Client: The target is 3-hydroxyacyl-[acyl-carrier-protein] dehydratase FabZ from Gammaproteobacteria: MIEHTEILPILPQRYPFLLVDRVLEVVPGEYCVAVKNITANEPQFTGHFPGNPIFPGMMLLEAMAQTAGVLAVKTRSEGLRERTAAVFVGVDNVRFRRPAIPGDQIIMRAELVTTKRNIWKFRCEAKIDGVLAAEAEILLTEKNL

The starting antibody Fv is: VH: QVQLVQSGAELKKPGSSVKVSCKASGYSFTFYNMNWVKQAPGQGLEWIGRIYPKNGKTHYNQDFKDKATLTVDKSTNTAYMELSSLRSEDTAVYYCARYEVIALADWGQGTLVTVSS VL: DIQMTQSPSTLSASVGDRVTITCKASENIKIFLSWYQQKPGKAPKLLIYGASTLQTGVPSRFSGSGSGTDFTLTISSLQPDDFATYYCGQSSPNLTTFGQGTKVEVK

Here is the predicted structure of the unmutated complex.
């Protein structure tokens, strides 16, 4: 298990865009499972939507991508590289099946499909109470910042 | 719905081998570890090992490293466990179980293997 | 090697009783402890994972607590369906270790 403070050297994102609260497990070359808790005081709810807080589907996609980013860092033989970030190359087969709201806990799973040069393909899922809330195929690459 | 359906009971002589199958449905077979567990008559649960179907990578309990061989057929979503050089102490019910969210979440119905002279 | 020790080995109880089963790990396993229920002739069933999280469809009378090395399964009010053998288990991707089991039987 990787506690939130231990995620900080792994992922470059920070508040309010760091969407991984905890990593439950990571197996290099295979998969990563992470947690995002949805709370009422998150800044995006002031606009999404006033009086009706719904966690944005695009942020759920980002949470899955950050989970994949953890897997990528832990899979690399060289370990963590300073001043690099995993950025989207593309997404495929994205489905949002259930809205996430304050009080929900999202369990994200990212599975390594393949790597080619510096492009990483992942199969990602997000579940709430054991029920699929989102899924996507996510392509990431490393970029120097 | 996740289902794991195992092959039927086997009656074997000492020194032979047996191959137990576990056909998976209701999830993405390739991306979840499949585990095997032994339960001898009247005894507890003993972990044998696991296989990750995507890459075929295995990890074994040291006690089973020379006894069990785990394989998969991704085209049929089926996991296999082969037990070699069967002895009477290999008589047990053998389960397949899918690893999800830090636990063995889904279990097959079990396969009784009986080794008798 | 991680060893899991359950206590007690056998427990006699009546419907309505509060039942407590303990599990000790030989080393710190954080929250990576699960509880399984098994009835005779049936496969084990996952009840609790992550020490305290109920699996979907498990009645709320089951609860788990603990972290590190000491863990507890509690059944708040025993029902007829709960007479079974219970196993704790430590699970990681490359190692699973079970306790020896606790049989809960009719008093």
């Amino acid at each position: 298990m990787i506690e939130h403070t231990e995620i900080l050297p792994i992922l470059p994102q920070r508040y309010p865009f760091l969407l991984v609260d905890r990593v439950l497990e990571v197996v290099p070359g295979e998969y990563c499972v992470a947690v995002k808790n949805i709370t009422a005081n998150e800044p995006q709810f002031t606009g999404h939507f006033p009086g009706n807080p719904i966690f944005p589907g695009m942020m759920l996609l980002e949470a899955m991508a950050q989970t994949a980013g953890v897997l990528a860092v832990k899979t690399r033989s060289e370990g963590l590289r300073e001043r690099t970030a995993a950025v989207f190359v593309g997404v495929d087969n994205v489905r949002f099946r259930r809205p996430a709201i304050p009080g929900d806990q999202i369990i994200m799973r990212a599975e390594l499909v393949t790597t080619k040069r510096n492009i990483w393909k992942f199969r990602c899922e997000a579940k709430i109470d054991g029920v699929l809330a989102a899924e996507a195929e996510i392509l990431l690459t490393e970029k120097n910042l | 719905q996740v289902q794991l359906v195992q092959s039927g009971a086997e009656l074997k002589k000492p020194g032979s081998s047996v191959k137990v199958s576990c056909k998976a449905s209701g999830y993405s077979f390739t991306f979840y570890n499949m585990n095997w567990v032994k339960q001898a008559p009247g005894q507890g649960l003993e972990w044998i090992g696991r296989i990750y179907p995507k890459n075929g990578k295995t990890h074994y309990n040291q006690d089973f490293k020379d006894k069990a061989t785990l394989t998969v057929d991704k085209s049929t979503n089926t996991a296999y466990m082969e037990l070699s050089s069967l002895r009477s102490e290999d008589t047990a019910v053998y389960y397949c179980a899918r690893y999800e969210v830090i636990a063995l979440a889904d279990w097959g119905q079990g396969t009784l293997v009986t080794v008798s002279s | 090697d991680i060893q899991m020790t359950q206590s007690p080995s056998t427990l006699s109880a009546s419907v309505g009783d509060r039942v407590t089963i303990t599990c000790k790990a030989s080393e710190n396993i954080k929250i990576f402890l699960s509880w399984y229920q098994q009835k005779p002739g049936k496969a084990p069933k996952l009840l609790i994972y992550g020490a305290s999280t109920l699996q979907t469809g498990v009645p709320s009378r089951f609860s788990g607590s603990g972290s590190g090395t000491d863990f507890t399964l509690t059944i708040s009010s025993l029902q007829p369906d709960d007479f079974a053998t219970y196993y704790c288990g430590q699970s990681s991707p490359n190692l699973t270790t079970f306790g020896q089991g606790t049989k809960v039987e009719v008093k």

Consultant: Every structure and binding effect here is computed rather than measured.

Client: Numbering sequentially along the binder's heavy (HC) and light (LC) chains, HC Y99 lies against and hydrogen-bonds to FabZ's E25, while HC I102 grazes FabZ's L24 and E25. What would you expect from HC Y99R with HC I102L?

Consultant: Expect much stronger binding, probably, making this candidate the running best. Arginine forms a salt bridge with FabZ's E25, while leucine stays peripheral. Charge pairing is the likely reason, though neither edit is isolated.

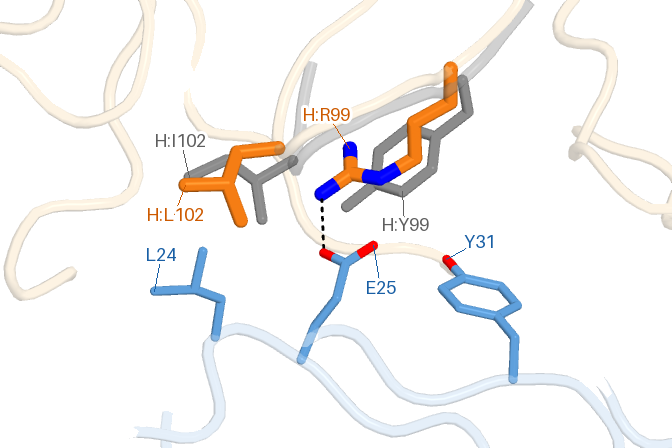
HC Y99R and HC I102L near FabZ's L24, E25 and Y31, with old side chains gray, new ones orange and target residues blue. The close-ups each come from a single predicted structure, whose polar contacts are dashed; the text follows the consensus of the predictions, so the two can differ.

Client: HC K54 rests against FabZ's V113 and hydrogen-bonds to its backbone. What happens with HC K54N?

Consultant: Binding probably deteriorates sharply. Asparagine bonds to the backbone of FabZ's L112 instead, apparently too short to lie along V113.

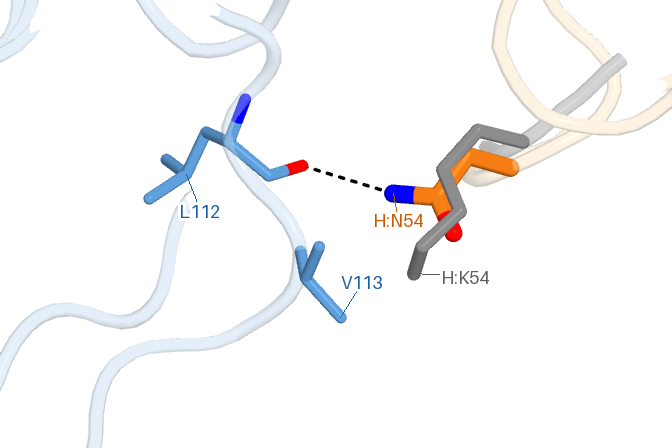
HC K54N beside FabZ's L112 and V113.

Client: HC Y32 leans on FabZ's R109 and hydrogen-bonds to its E125, HC R50 salt-bridges its E30, and LC T56 skims its D129. Do HC Y32I, HC R50Y and LC T56S damage the interface?

Consultant: Yes, binding likely suffers badly. No reliable complex emerges, so blaming the removed hydroxyl and positive charge is only an inference.

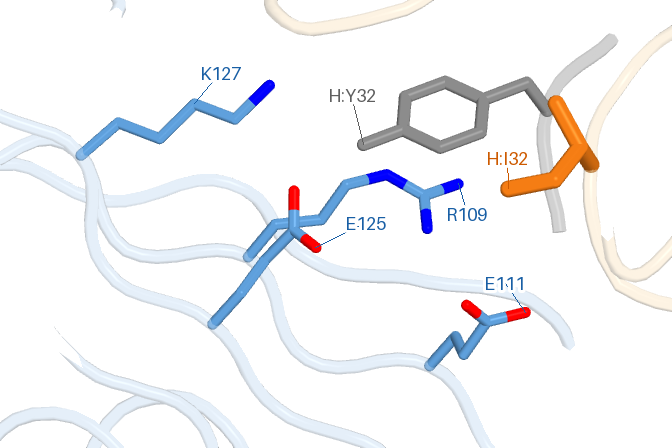
HC Y32I near FabZ's R109, E111, E125 and K127.

Client: LC T96 makes no lasting contact with FabZ. What's the outcome of LC T96N?

Consultant: A predicted improvement, carried into the running best. Asparagine makes no lasting contact either, so the contacts don't explain the gain.

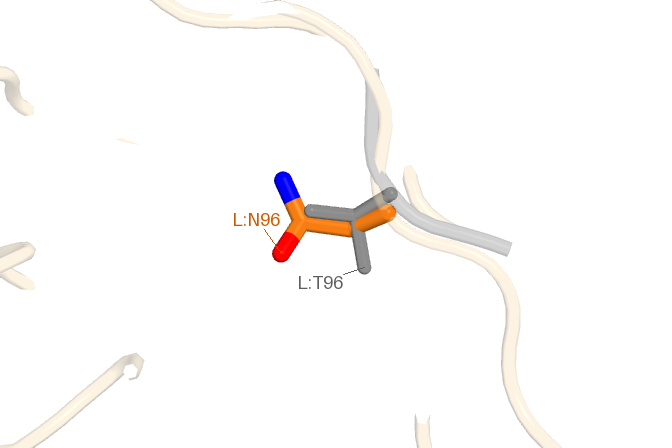
LC T96N, with no FabZ residue close enough to draw.

Client: LC F32 sits against FabZ's M1. If LC F32M were the only difference from the running best, would binding remain the same?

Consultant: Yes, about the same in prediction, and phenylalanine stays. Methionine only brushes FabZ's M1 and L24, and HC N55 loses a hydrogen bond to FabZ's E30. The aromatic ring seems dispensable.

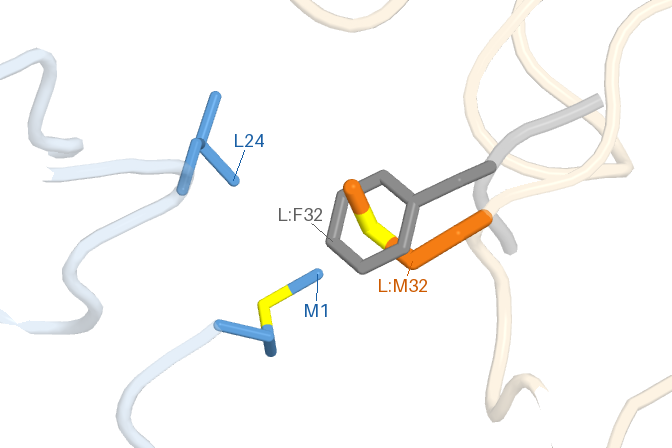
LC F32M beside FabZ's M1 and L24.

Client: HC Y32 engages FabZ's R109 and E125. HC Y52 nestles against FabZ's E30 and Y31, bonding to the E30 backbone, and LC T56 now bonds to FabZ's D129 backbone. What would you expect from HC Y32R, HC Y52Q and LC T56I?

Consultant: Expect far weaker binding, with no dependable placement. Losing both rings plausibly removes close contact, and FabZ's R109 may repel the arginine.

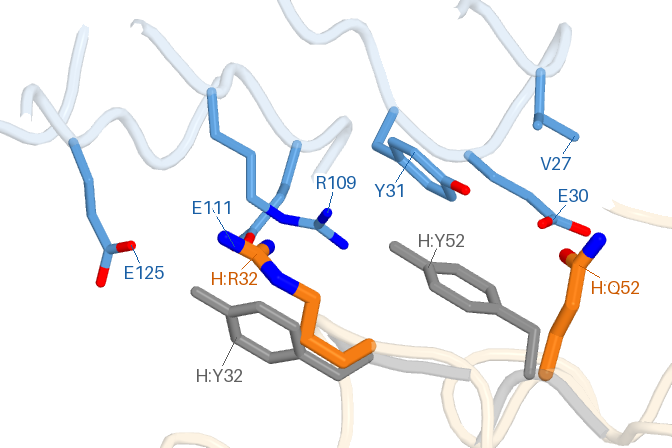
HC Y32R and HC Y52Q laid onto the earlier pose, near FabZ's E30, Y31, R109 and E125.

Client: LC P93 fits against FabZ's E25 and V27. What happens when the binder carries LC P93L?

Consultant: Binding probably deteriorates greatly, and the binder's position becomes uncertain. Proline's compact, rigid ring may shape this loop to fit.

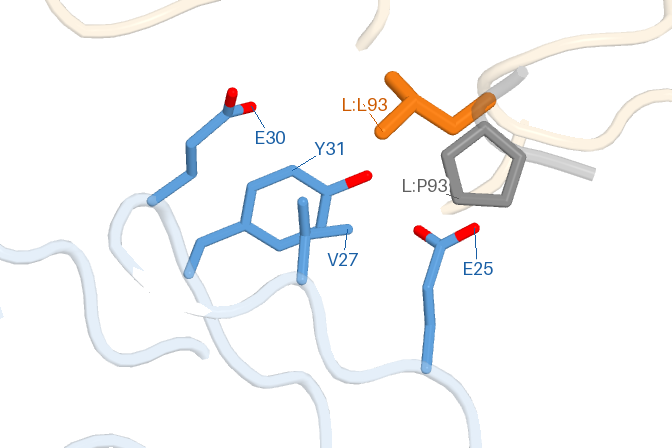
LC P93L near FabZ's E25, V27, E30 and Y31.

Client: HC F31 covers FabZ's E111, V113 and R123, with a backbone hydrogen bond to its R109. HC R99 pairs with FabZ's E25, and LC T56 bonds to its D129. Do HC F31M, HC R99E and LC T56S harm the interface?

Consultant: Yes, binding likely suffers severely, leaving no trustworthy arrangement. Glutamate facing FabZ's E25 would turn attraction into repulsion, although the lost phenyl ring may also matter.

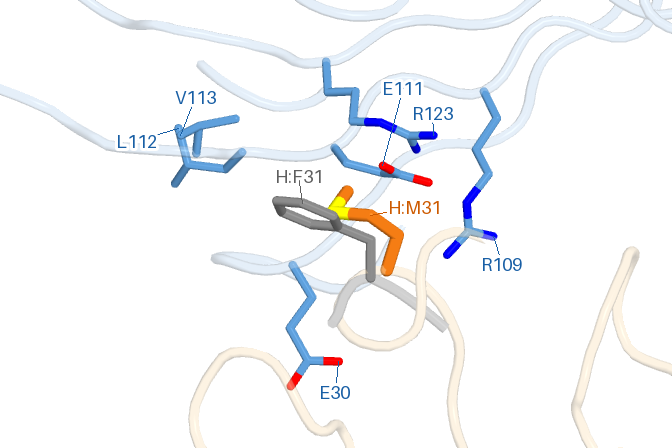
HC F31M laid onto the earlier pose, near FabZ's R109, E111, V113 and R123.

Client: HC N33 grazes FabZ's E30 and Y31, HC Y52 lies against both, and HC V101 meets FabZ's I107. What's the outcome of HC N33T, HC Y52N and HC V101A?

Consultant: A large predicted reduction, without a credible complex to inspect. Smaller side chains may leave gaps, but this candidate cannot apportion blame.

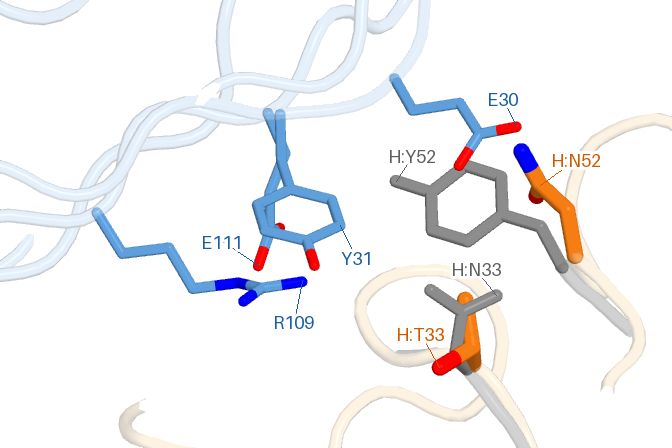
HC Y52N and HC N33T laid onto the earlier pose, near FabZ's E30 and Y31.

Client: HC K57 skims FabZ's E30, HC A105 has no stable contact, and LC F32 rests on FabZ's M1. With HC K57N, HC A105Q and LC F32M, would binding remain the same?

Consultant: No, it is predicted to increase, and all three join the running best. Asparagine still skims E30, while the other two make no stable contact. Elsewhere, HC N33 gains a hydrogen bond to FabZ's E30, HC E100 a backbone bond to its R109, and HC V101 contact with its L24. HC N55 loses its E30 bond, and HC L102 its snug fit against FabZ's E25. Subtle loop resettling may explain the gain, with no single edit earning credit.

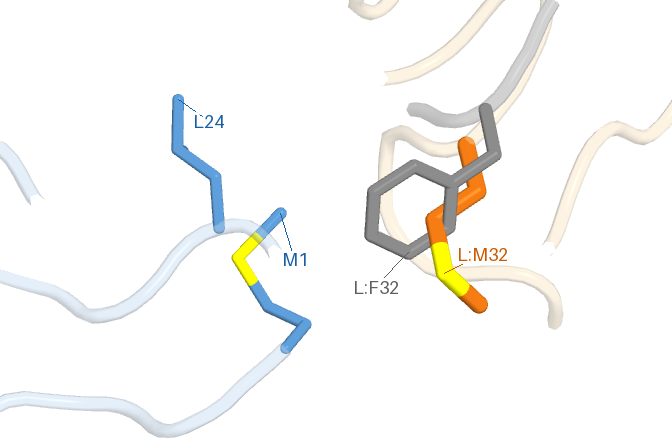
LC F32M near FabZ's M1 and L24.

Client: HC Y32 engages FabZ's R109 and E125, HC N33 bonds to its E30, and HC V101 tucks against its L24, E25 and V33. What would you expect from HC Y32W, HC N33K and HC V101P?

Consultant: Expect much weaker binding, with no convincing fit. The larger side chains may crowd the interface, or proline may distort its loop.

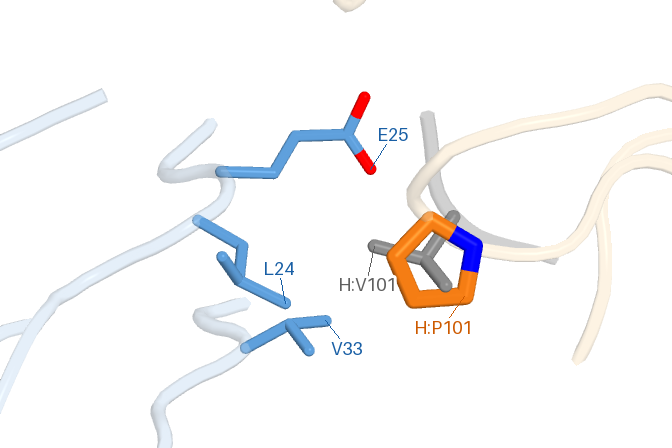
HC V101P beside FabZ's L24, E25 and V33.

Client: HC Y52 lies against FabZ's E30 and Y31 and bonds to the E30 backbone. What happens with HC Y52N alone?

Consultant: Binding probably deteriorates steeply. Asparagine still touches and hydrogen-bonds to E30, and HC F31 gains contact with FabZ's E125. But the contact with FabZ's Y31 disappears, suggesting that a hydrogen bond cannot replace the ring.

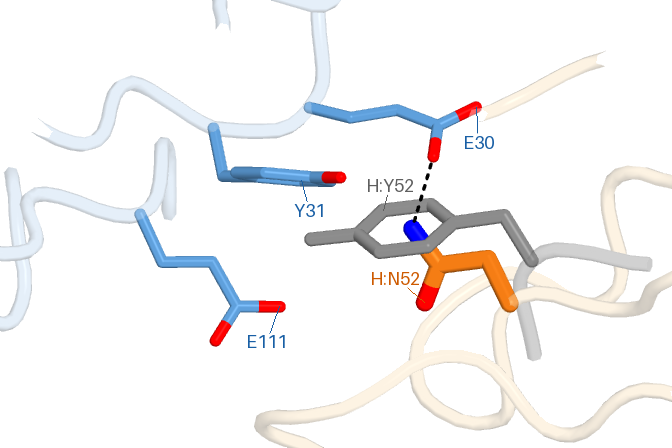
HC Y52N near FabZ's E30, Y31 and E111.

Client: HC N33 hydrogen-bonds to FabZ's E30. Can you tell me whether HC N33K damages the interface?

Consultant: Yes, binding likely suffers. Lysine salt-bridges E30, but HC R50 loses its own bridge, HC Y52 its bond to that residue's backbone, and HC V101 its contact with FabZ's E25. Despite new hydrogen bonds elsewhere, lysine seems to displace better partners.

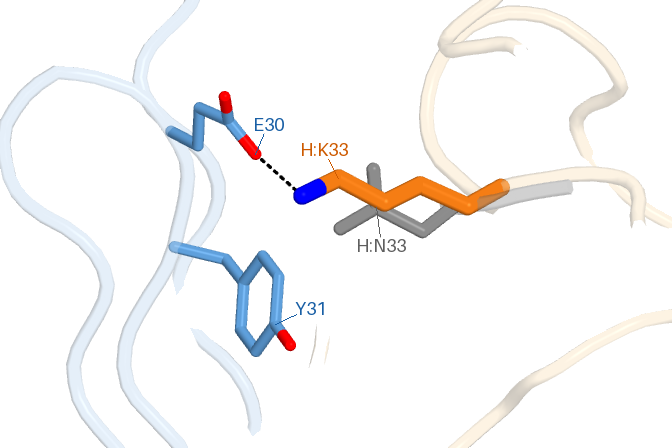
HC N33K beside FabZ's E30 and Y31.

Client: HC S28 hydrogen-bonds to FabZ's R123, and HC Y32 engages its R109 and E125. What's the outcome of HC S28G with HC Y32L?

Consultant: A predicted reduction. Both hydrogen bonds vanish and leucine merely brushes R109, though HC L102 settles back against FabZ's E25. Either missing hydroxyl, or the ring, could be responsible.

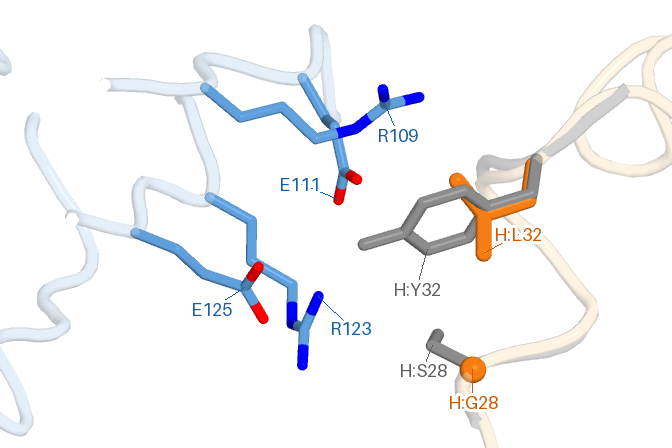
HC Y32L and HC S28G near FabZ's R109, R123 and E125.

Client: HC F31 covers FabZ's E111, V113 and R123, HC N55 grazes its G29 and E30, and LC P93 meets its E25 and V27. With HC F31Y, HC N55S and LC P93L, would binding remain the same?

Consultant: No, it would likely decrease. Tyrosine gives up FabZ's V113, and leucine keeps only its V27. Serine bonds to FabZ's E30, but HC N33 and HC Y52 lose their bonds there, and HC V101 leaves FabZ's E25. Those losses probably outweigh the gains, including a bond from LC T56 to FabZ's D129 backbone. The contacts don't explain why LC P93L alone fares worse.

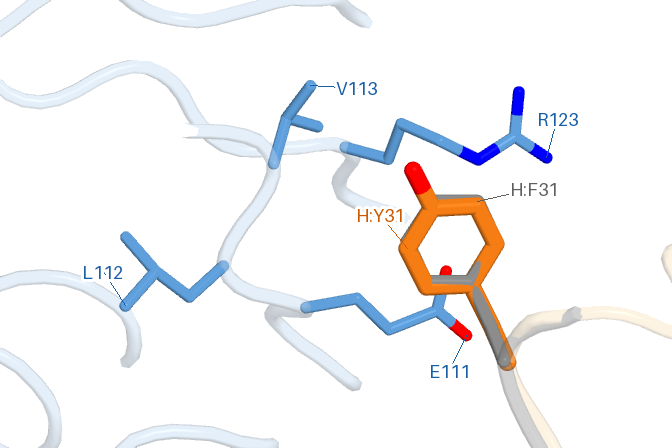
HC F31Y near FabZ's E111, V113 and R123.

Client: Which candidate is best overall?

Consultant: The one carrying HC K57N, Y99R, I102L and A105Q with LC F32M and T96N, predicted to bind far better than the start: VH: QVQLVQSGAELKKPGSSVKVSCKASGYSFTFYNMNWVKQAPGQGLEWIGRIYPKNGNTHYNQDFKDKATLTVDKSTNTAYMELSSLRSEDTAVYYCARREVLALQDWGQGTLVTVSS VL: DIQMTQSPSTLSASVGDRVTITCKASENIKIMLSWYQQKPGKAPKLLIYGASTLQTGVPSRFSGSGSGTDFTLTISSLQPDDFATYYCGQSSPNLNTFGQGTKVEVK

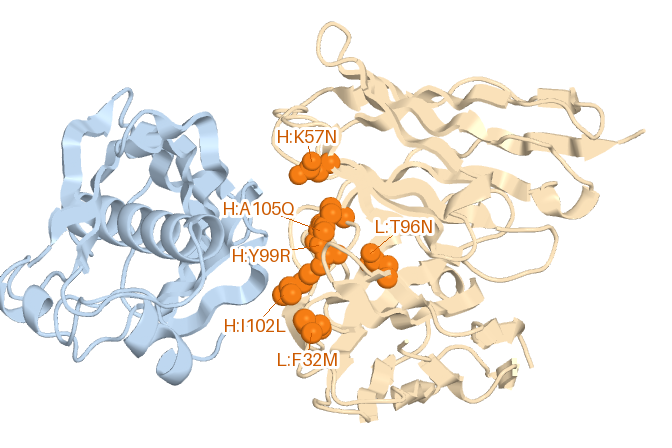
The final complex, with FabZ pale blue, the binder pale orange and side chains that differ from the start as orange spheres.

Client: What does FabZ want from a binder?

Consultant: The predictions favor complementary charges: HC R99 facing FabZ's E25, HC R50 its E30, and HC E100 its K127. They favor aromatic rings at HC F31, Y32 and Y52, a long lysine at HC 54, and compact proline at LC 93. Small polar HC S28 and N33 supply hydrogen bonds, while hydrophobic HC V101 and L102 cover FabZ's L24.

Single edits argue against shrinking HC Y52 or K54 to asparagine, putting leucine at LC 93, or adding a competing positive charge beside FabZ's E30. The case against an acid at HC 99, or replacing HC F31 or Y32, rests on combined edits and is less certain.